Redesigning an antibody against a bacterial Sce7726 family protein

The target is a bacterial Sce7726 family protein, or possibly one domain of it: MKMAEETVGDSEIRDALSRFISNKYKDKTSTFLIEELGLCRGQVRVDFVVVERLLHGFEIKSDKDDLRRLTRQVDFYSRVLDKATIVVGTRHLIKMQNSVPDWWGILCYEHKANGLHFNTIRLERKNPQRDPRSLVELLWLDEAIALLEGKNAAMGVRSKPRRYVWDKVCRYFEVEEIAKNVREVLKERVMTRALQQPS

The starting antibody Fv, with its heavy chain (HC) and light chain (LC) each numbered sequentially, is: VH: EVQLVESGGGLVQPGGSLRLSCEASEITISKFDMNWVRQAPGKGLEWVSIIDRFGDTSYADSVKGRFTISRDNSKNTMYLQMNSLRAEDTAVYYCARSIHGVGFFFWGQGTLVTVSS VL: QSVLTQPPSVSAAPGQKVTISCSGSSSNIGLNSVSWYQQLPGTAPKLLIYDKDRRISGIPDRFSGSKSGTSATLGITGLQTGDEADYYCGTWDNSTSSWVFGGGTKLTVL

Co-folded model of the target and the binder:
């Protein structure tokens, strides 16, 4: 009873958060939702990422989660995301206010008679710094090469290791240009997946 | 291949009722936002209603209070209950999946509803 | 009485180019993604273009889209007789919280 109910509770939090995000953006049709986005060559995965003008990640830490991975997740997510929000239960709330950077938002979930409700404890702000290299690593090799082709800088890059291509993109593009292209590529991947795997 | 097959259309008098069905295969409709879109003969497209993946519903103003969208997940089937039908409801009714930020995707072939005396 | 305005018809010869306009308002096209649909005679609509200029996989690159201000445009180059269809634009309208479509444009390839 106890382990199965806790597992269902975790699924309930994800479903409720997905609904909360969808309602928030229902009047912004240039918005895409991605689940389980891998960052930093797959070393971490963000529970939910909203792609619109900015890349906004949401990470769930339920009352039953331990926080052993939190420091690593905060570091890696902060290299890439434009905004980040931690979603916590009441047991982690106080600790979490001191465990994530000031620009991270905090949502607290509560059980109510008609389901889960989310309270905004702190609004997110724009990430003061992003790592261009971590951003460009979100691109597949062909996508990164296509950026270089647009600058006439792709000669000979197909014979080079992947890290050479990533380094070259970082030299030829400002971080805002890289981030914009990452967002556009992620939107395109959502549609490609939907067309190929509709079940 | 995803298939959406509408049925239940036909001739009905004004003020009457009709229930449309959209049976889906190779897509689990409870996981997605599903819609009714209609097209009057010789006219353009008009969005009618949505039931989203959470079960929440919304309706065009022209049908609010008269039409009810629902689904039966065990049958993988979406429904449109149409009451108090009017002549302007005459149309081919399509079911379609939408993706927010994209539009209408995976369309059925439609079922004709004619409201006439 | 479509919310979005399209020309009722356009025509051109095979191999030529045509554009189809879609005019809306600040509450719809001005704020939101635009999608384009092809409806061949006797068939259901088919999504061609989404998010103003993105082609669905499998759609030839001679179909293109753009958006400026409160208007959107579908371009078709290298016209073929198989392109004869009705074309619709669609978008979300924030003021009515609903999807809205253009009245459609009949393309004839002569």
């Amino acid at each position: 009873m106890k382990m199965a109910e806790e597992t269902v509770g975790d699924s309930e939090i994800r479903d409720a958060l997905s609904r909360f995000i969808s309602n928030k953006y229902k009047d912004k049709t240039s918005t895409f939702l991605i689940e389980e986005l891998g960052l930093c060559r797959g070393q971490v995965r963000v529970d939910f990422v909203v792609v619109e003008r900015l890349l906004h990640g949401f990470e769930i830490k339920s009352d039953k989660d331990d926080l052993r991975r939190l420091t690593r997740q905060v570091d890696f997510y902060s290299r890439v995301l434009d905004k980040a929000t931690i979603v916590v239960g009441t047991r982690h709330l106080i600790k979490m206010q001191n465990s994530v950077p000031d620009w991270w938002g905090i949502l607290c979930y509560e059980h109510k008679a008609n389901g889960l409700h989310f309270n905004t404890i702190r609004l997110e702000r724009k990430n003061p710094q992003r790592d261009p290299r971590s951003l460009v690593e979100l691109l597949w090799l062909d996508e990164a090469i296509a950026l270089l082709e647009g600058k006439n800088a792709a000669m000979g890059v197909r014979s080079k290791p992947r890290r050479y291509v990533w380094d070259k993109v970082c030299r030829y593009f400002e971080v805002e240009e890289i981030a914009k292209n990452v967002r556009e590529v992620l939107k395109e991947r959502v549609m490609t997946r939907a067309l190929q795997q509709p079940s | 291949e995803v298939q959406l097959v509408e049925s239940g259309g036909g001739l009905v008098q004004p003020g009457g009722s009709l229930r449309l069905s959209c049976e889906a295969s190779e897509i689990t409709i409870s996981k997605f936002d599903m819609n009714w879109v209609r097209q009057a003969p010789g006219k353009g497209l008009e969005w009618v209603s949505i039931i989203d993946r959470f079960g929440d519903t919304s309706y065009a103003d022209s049908v609010k209070g008269r039409f009810t969208i629902s689904r039966d997940n065990s049958k993988n089937t979406m429904y449109l209950q149409m009451n108090s039908l009017r002549a302007e409801d005459t149309a081919v009714y399509y079911c379609a999946r939408s993706i927010h930020g994209v539009g209408f995707f995976f369309w059925g072939q439609g079922t004709l509803v004619t409201v006439s005396s | 009485q479509s919310v979005l305005t399209q020309p009722p018809s356009v025509s051109a010869a095979p191999g030529q180019k045509v554009t189809i306009s879609c005019s809306g308002s600040s509450s719809n096209i001005g704020l939101n993604s635009v999608s384009w649909y092809q409806q061949l005679p006797g068939t259901a609509p088919k999504l061609l273009i989404y998010d103003k200029d993105r082609r669905i996989s499998g759609i030839p690159d001679r179909f293109s889209g753009s958006k400026s201000g409160t208007s959107a445009t579908l371009g078709i180059t290298g016209l073929q007789t198989g392109d004869e269809a009705d074309y619709y634009c669609g978008t979300w309208d924030n003021s009515t919280s609903s999807w809205v479509f253009g009245g459609g444009t009949k393309l004839t390839v002569l």

Every structure and outcome here comes from prediction, and none has been measured.

The first variant is HC Phe54Trp + LC Leu31Asp. HC Phe54 lies against the target helix at Ser18, Arg19 and Ser22, while LC Leu31 has no consistent contact. The pair is computed to be favorable and becomes the running best. Tryptophan keeps the packing and adds a hydrogen bond to target Asp15, something a phenylalanine side chain cannot offer. LC Asp31 stays uninvolved, so the tryptophan is the likelier contributor, though it is not tested alone.

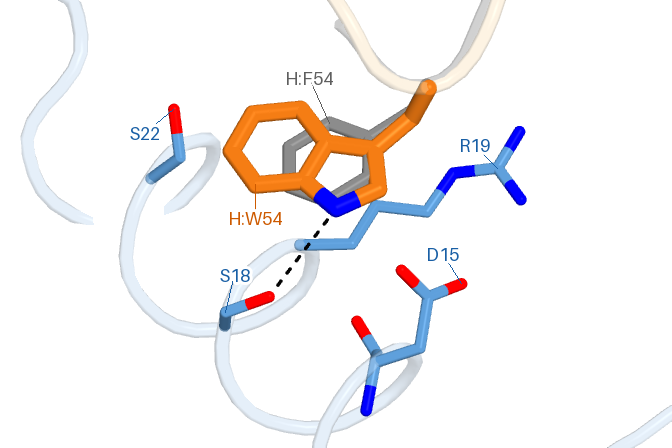
HC Phe54Trp beside Asp15, Ser18, Arg19 and Ser22, with the old side chain gray, the new one orange and target residues blue. Each close-up shows one of several predicted models, with close polar atoms joined by dashes; the text goes by what most predictions agree on, which may be fewer bonds.

Next comes HC Arg53Tyr + LC Tyr50Gln + LC Asp51Glu. HC Arg53 grazes target Leu33, LC Tyr50 rests on target Met191, and LC Asp51 brushes target Ser30. This combination is predicted to be strongly deleterious, and no reliable binding pose emerges. Removing an aromatic ring from the methionine is one plausible cause, but the three effects cannot be separated.

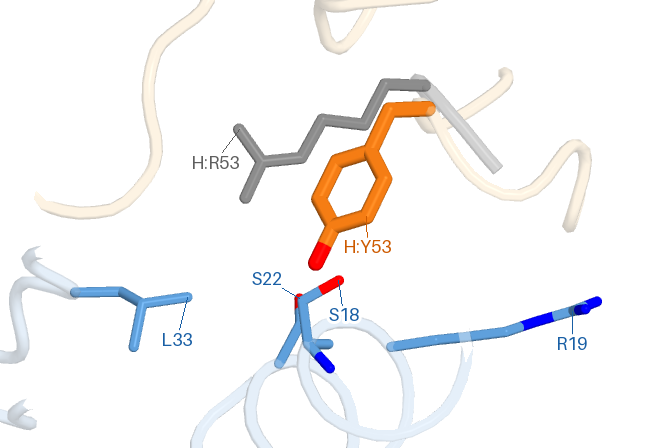
HC Arg53Tyr, laid onto the earlier design's pose, near target Ser18, Arg19, Ser22 and Leu33.

HC Phe32Leu + LC Asn32Arg + LC Asn94Ser reaches two parts of the site. HC Phe32 packs against target Pro198 and Ser199, LC Asn32 hydrogen-bonds to the side chain and backbone of target Thr29, and LC Asn94 touches target Asp27. The result is computed to be very unfavorable, with the antibody's placement uncertain. A long, charged arginine may be unable to reproduce the amide's close fit to the threonine.

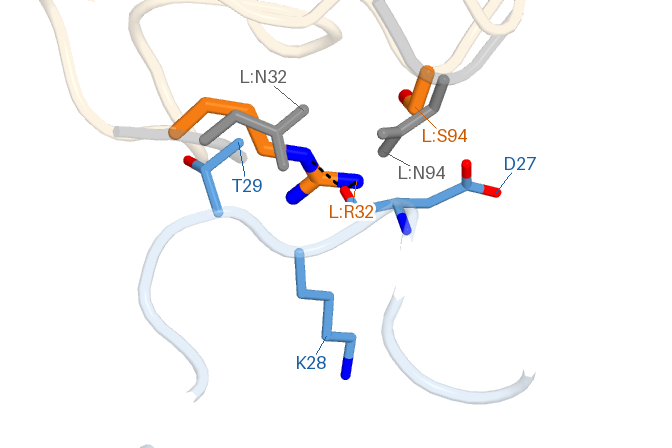
LC Asn32Arg and LC Asn94Ser beside target Asp27, Lys28 and Thr29.

In LC Ile56Ser + LC Ser97Leu, the isoleucine being replaced sits on target Leu195, and the serine only skims target Asp27. The variant is predicted to be highly deleterious and lacks a dependable pose. Serine may be too short to cover the leucine, and a greasy side chain may be a poor neighbor for the aspartate.

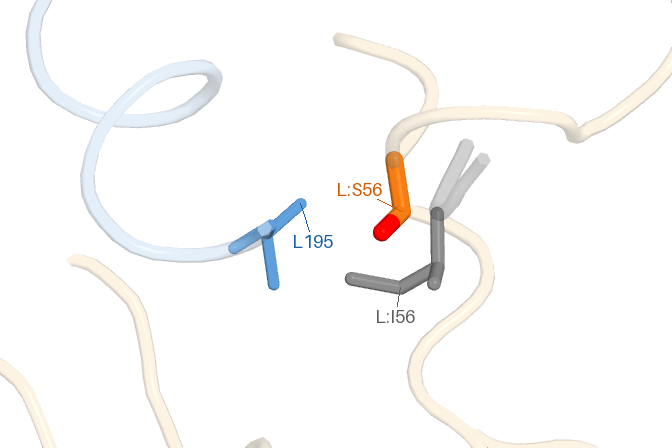
LC Ile56Ser next to target Leu195.

HC His100Lys is a single substitution in the third HC loop. The histidine hydrogen-bonds to the backbone of target Tyr25 and Lys28 and packs against target Lys26, Thr29 and Thr31. Lysine is predicted to be beneficial and joins the running best. It keeps those backbone bonds and adds one to target Thr31, probably because its flexible, positively charged tip suits a cluster of carbonyl oxygens. Elsewhere, HC Val102 picks up target Leu195 and LC Asp51 meets target Met191.

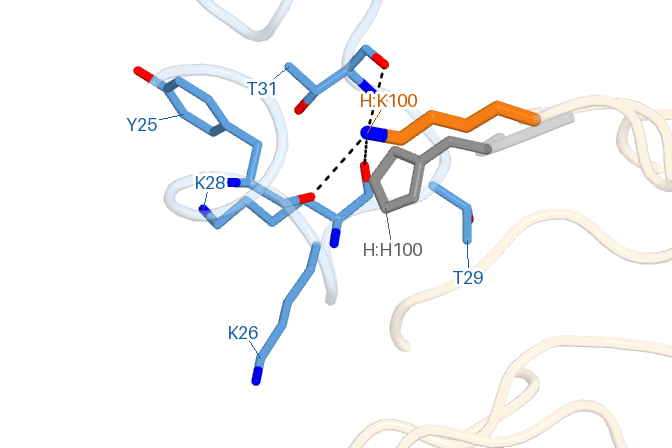
HC His100Lys among target Tyr25, Lys26, Lys28, Thr29 and Thr31.

The neighboring positions change in HC Gly101Arg + HC Val102Leu + LC Asp51Gly. HC Gly101 makes a backbone-to-backbone hydrogen bond with target Thr29, HC Val102 contacts target Met191 and Leu195, and LC Asp51 also touches that methionine. Together the substitutions are computed to be sharply unfavorable, leaving no credible complex. Where backbones approach this closely, there may be little room for an arginine.

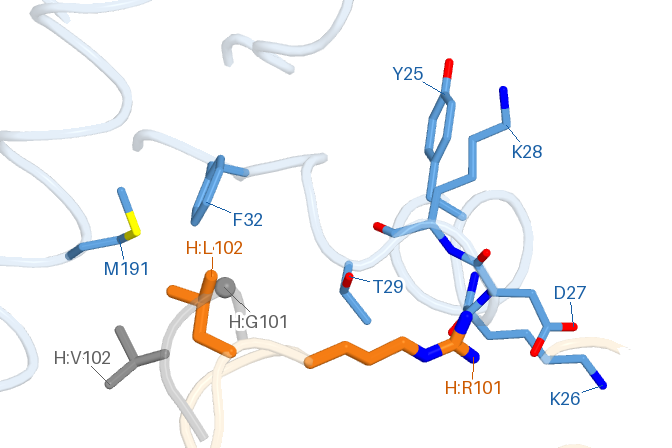
HC Gly101Arg and HC Val102Leu, laid onto the earlier design's pose, with the target's Tyr25 to Thr29 stretch, Phe32 and Met191.

HC Ile99Val + HC Phe106Trp + LC Arg54Lys keeps each residue in its chemical class. HC Ile99 packs against target Ala194, HC Phe106 lightly touches target Ala194, Leu195 and Gln197, and LC Arg54 contacts target Met191 and forms a salt bridge with target Glu188. The set is computed to be favorable, and all three are carried forward. HC Val99 and HC Trp106 make only glancing contact, and LC Lys54 retains the packing without the salt bridge. HC Arg97 gains a hydrogen bond to the backbone of target Ala194, which may help, but the substituted residues' own contacts do not explain the gain.

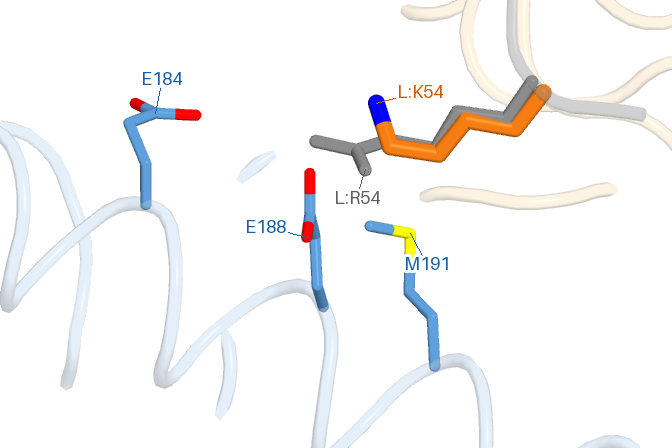
LC Arg54Lys near target Glu184, Glu188 and Met191.

HC Arg97Gly + HC Trp106Tyr + LC Asp51Gly replaces that bonding arginine, the tryptophan skirting target Gln196 to Pro198, and the aspartate on target Met191. A large deleterious effect is predicted, and the pose becomes unreliable. The glycines give up side-chain contacts and may also loosen their loops.

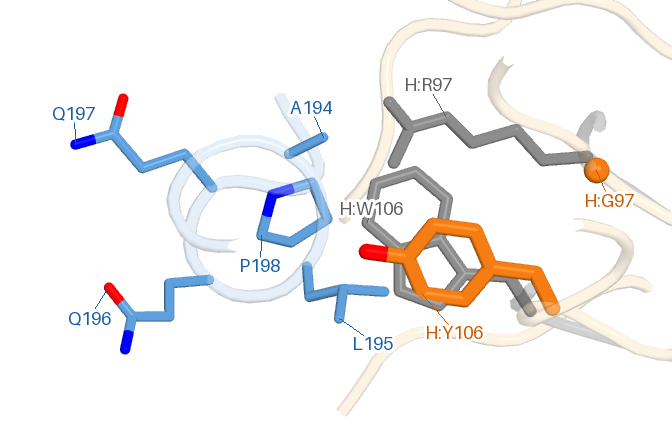
HC Trp106Tyr and HC Arg97Gly along the target from Ala194 to Pro198.

HC Trp106Tyr is then tried alone, replacing only the ring that brushes the target's tail. It is computed to be unfavorable, so tryptophan stays. Tyrosine actually hydrogen-bonds to the backbone of target Leu195 and packs against target Pro198, while HC Trp54 loses a bond to target Ser18. The larger ring may support the antibody's shape in a way that direct contacts do not reveal. This setback is milder than the previous one, suggesting that one or both glycines added to the damage there.

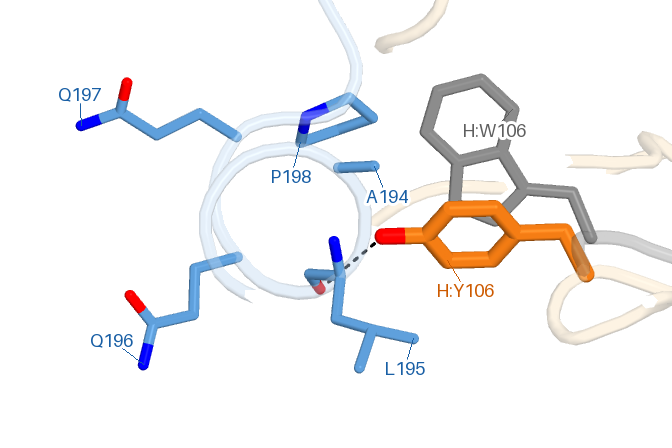
HC Trp106Tyr beside target Ala194, Leu195, Gln196, Gln197 and Pro198.

The next variant is LC Asn32Gln + LC Ile56Gln + LC Asp93Gly. LC Asn32 hydrogen-bonds to target Thr29, LC Ile56 covers target Leu195, and LC Asp93 is at the fringe of target Asp27. Predicted to be beneficial, this becomes the running best. LC Gln32 keeps the bond and also reaches the backbone of target Asp27 and Thr29, so a longer amide seems to suit this loop. LC Gln56 still packs against the leucine, hinting that reach matters more there than being purely hydrophobic. LC Gly93 removes a negative charge near the target's aspartate. Any of these could contribute.

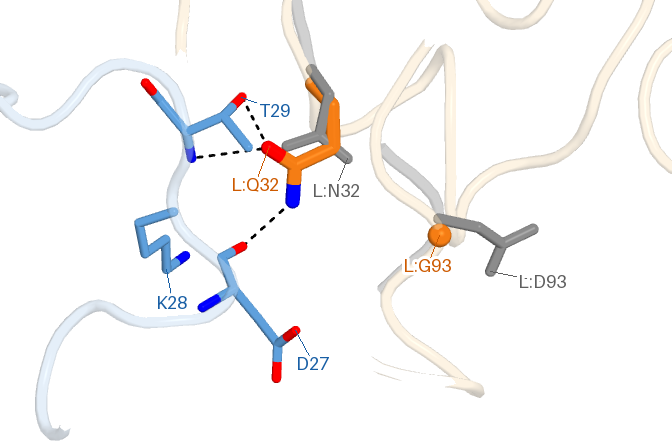
LC Asn32Gln and LC Asp93Gly beside target Asp27, Lys28 and Thr29.

HC Trp54Asp + HC Val102Phe alters two packing residues. The tryptophan now hydrogen-bonds to target Ser18 and the backbone of target Asp15 while lying along their helix, and the valine sits on target Met191 and Leu195. The pair is computed to be severely unfavorable, with no convincing pose. Aspartate gives up the broad ring surface and brings a like charge toward target Asp15, while phenylalanine may crowd the valine's site.

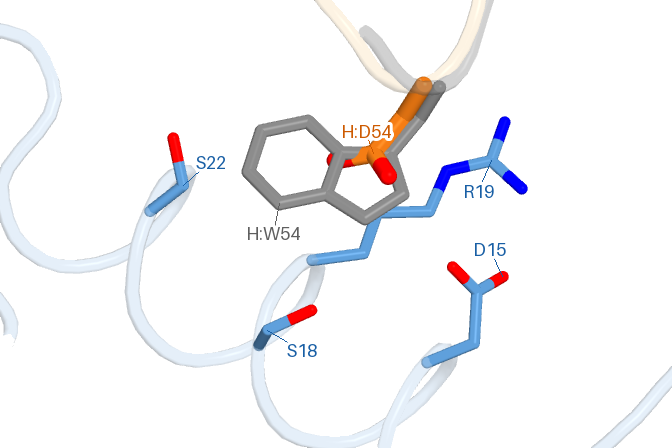
HC Trp54Asp, laid onto the earlier design's pose, near target Asp15, Ser18, Arg19 and Ser22.

In HC Arg97Val + HC Gly101His + LC Trp92Lys, all three old residues bond to the target's backbone, at Ala194, Thr29 and Lys26 respectively. LC Trp92 also hydrogen-bonds to target Asp27 and packs against target Thr29. The outcome is predicted to be strongly deleterious, and the antibody shifts position. HC Val97 has no stable contact, HC His101 leans on target Lys26 and Thr29 without the backbone bond, and LC Lys92 forms a salt bridge with target Asp27. The new charge pair apparently cannot make up for the lost anchoring.

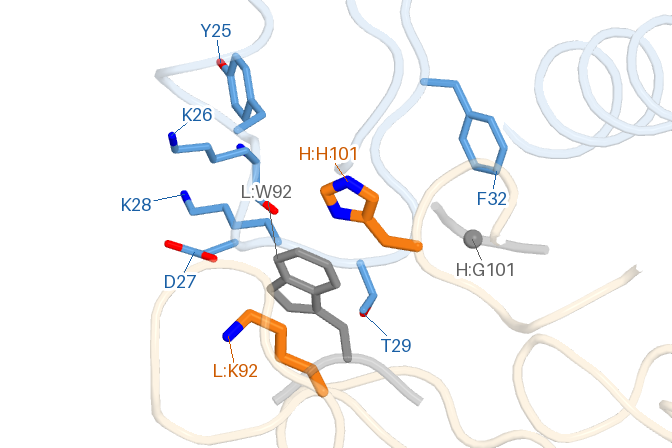
LC Trp92Lys and HC Gly101His with the target's Tyr25 to Thr29 stretch and Phe32.

HC Glu26Asp + HC Val102Trp + LC Ser33Asp follows. HC Glu26 grazes target Pro198, HC Val102 contacts target Met191 and Leu195, and LC Ser33 hydrogen-bonds to target Ser30. This is computed to be unfavorable by a wide margin. HC Asp26 remains peripheral and HC Trp102 extends to target Phe32, but LC Asp33 loses the serine's bond, and HC Trp54 and HC Lys100 each lose a bond to the target's backbone. The bulky ring may be wedging the partners apart.

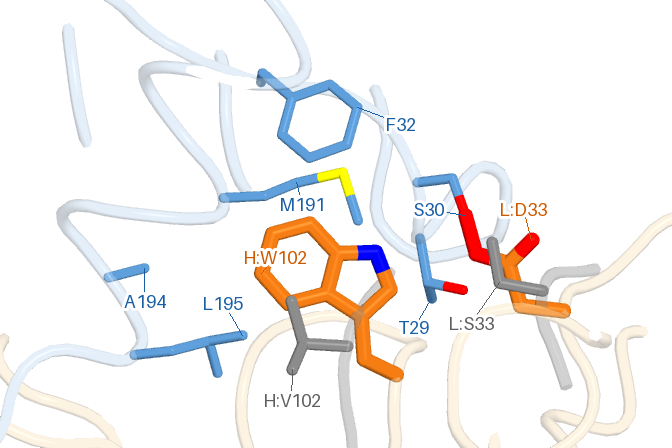
HC Val102Trp and LC Ser33Asp near target Thr29, Ser30, Phe32, Met191 and Leu195.

HC Trp54Glu + HC Lys100Leu + LC Gln32Asn changes the tryptophan on the target helix, the lysine bonded to the backbone of target Lys26, and the glutamine on target Asp27 and Thr29. The prediction is heavily deleterious, without a settled pose. Asparagine was compatible with the earlier complexes, so suspicion falls on the lost ring and on leucine, whose side chain cannot donate a hydrogen bond.

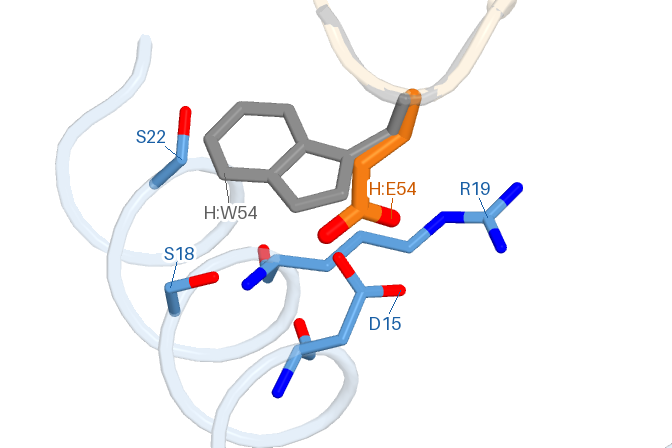
HC Trp54Glu, laid onto the earlier design's pose, beside target Asp15, Ser18, Arg19 and Ser22.

HC Trp54Phe + LC Tyr50Trp + LC Asp51Leu returns the helix-facing tryptophan to its starting residue and replaces two residues on target Met191, the tyrosine also touching target Leu195. The variant is computed to be very unfavorable and cannot be placed with confidence. Phenylalanine supported a pose at the start, so the bulkier, greasier LC pair is the likelier problem.

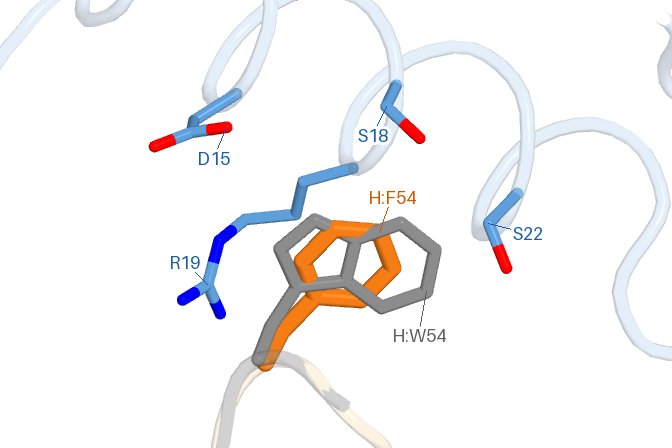
HC Trp54Phe against target Asp15, Ser18, Arg19 and Ser22.

The overall best design carries HC Phe54Trp + HC Ile99Val + HC His100Lys + HC Phe106Trp + LC Leu31Asp + LC Asn32Gln + LC Arg54Lys + LC Ile56Gln + LC Asp93Gly. It is predicted to be far more favorable than the start, with a confidently modelled interface. Its sequence is: VH: EVQLVESGGGLVQPGGSLRLSCEASEITISKFDMNWVRQAPGKGLEWVSIIDRWGDTSYADSVKGRFTISRDNSKNTMYLQMNSLRAEDTAVYYCARSVKGVGFFWWGQGTLVTVSS VL: QSVLTQPPSVSAAPGQKVTISCSGSSSNIGDQSVSWYQQLPGTAPKLLIYDKDKRQSGIPDRFSGSKSGTSATLGITGLQTGDEADYYCGTWGNSTSSWVFGGGTKLTVL

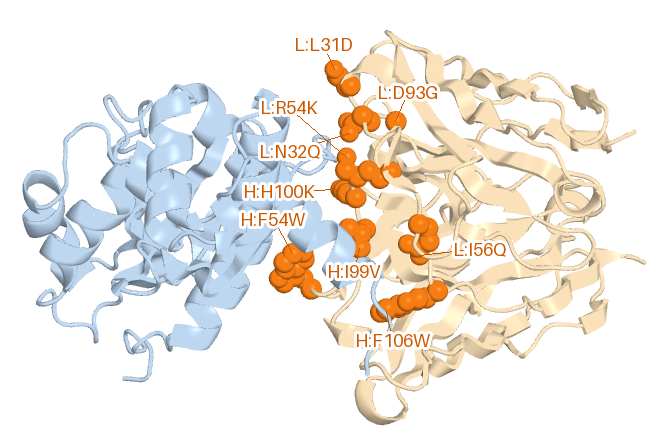
The whole final complex, with the target pale blue, the antibody pale orange and side chains that differ from the start as orange spheres.

The predictions favor a binder that holds three parts of this target. On the helix from Asp15 to Ser22, they favor a large aromatic that can hydrogen-bond, HC Trp54, with HC Asp56 pairing with target Arg19. On the loop from Lys26 to Ser30, they favor hydrogen bonds, many to the backbone, from HC Lys100, LC Gln32, LC Trp92, a small LC Ser33 and a close-fitting HC Gly101. Around target Met191, Ala194 and Leu195, they favor snug packing from a compact HC Val102, aromatic HC Phe105 and LC Tyr50, and a side chain with enough reach at LC 56. HC Arg97 bonds to the backbone there, and tryptophan is preferred to tyrosine at nearby HC 106.

The predictions disfavor acids at HC 54, larger residues at HC 101 or 102, and replacement of HC Arg97, LC Tyr50 or LC Asp51, although each of these was tried only alongside other substitutions. They also caution against judging a substitution by the contacts it adds, since variants that gain a hydrogen bond, a salt bridge or extra packing can still fare worse overall.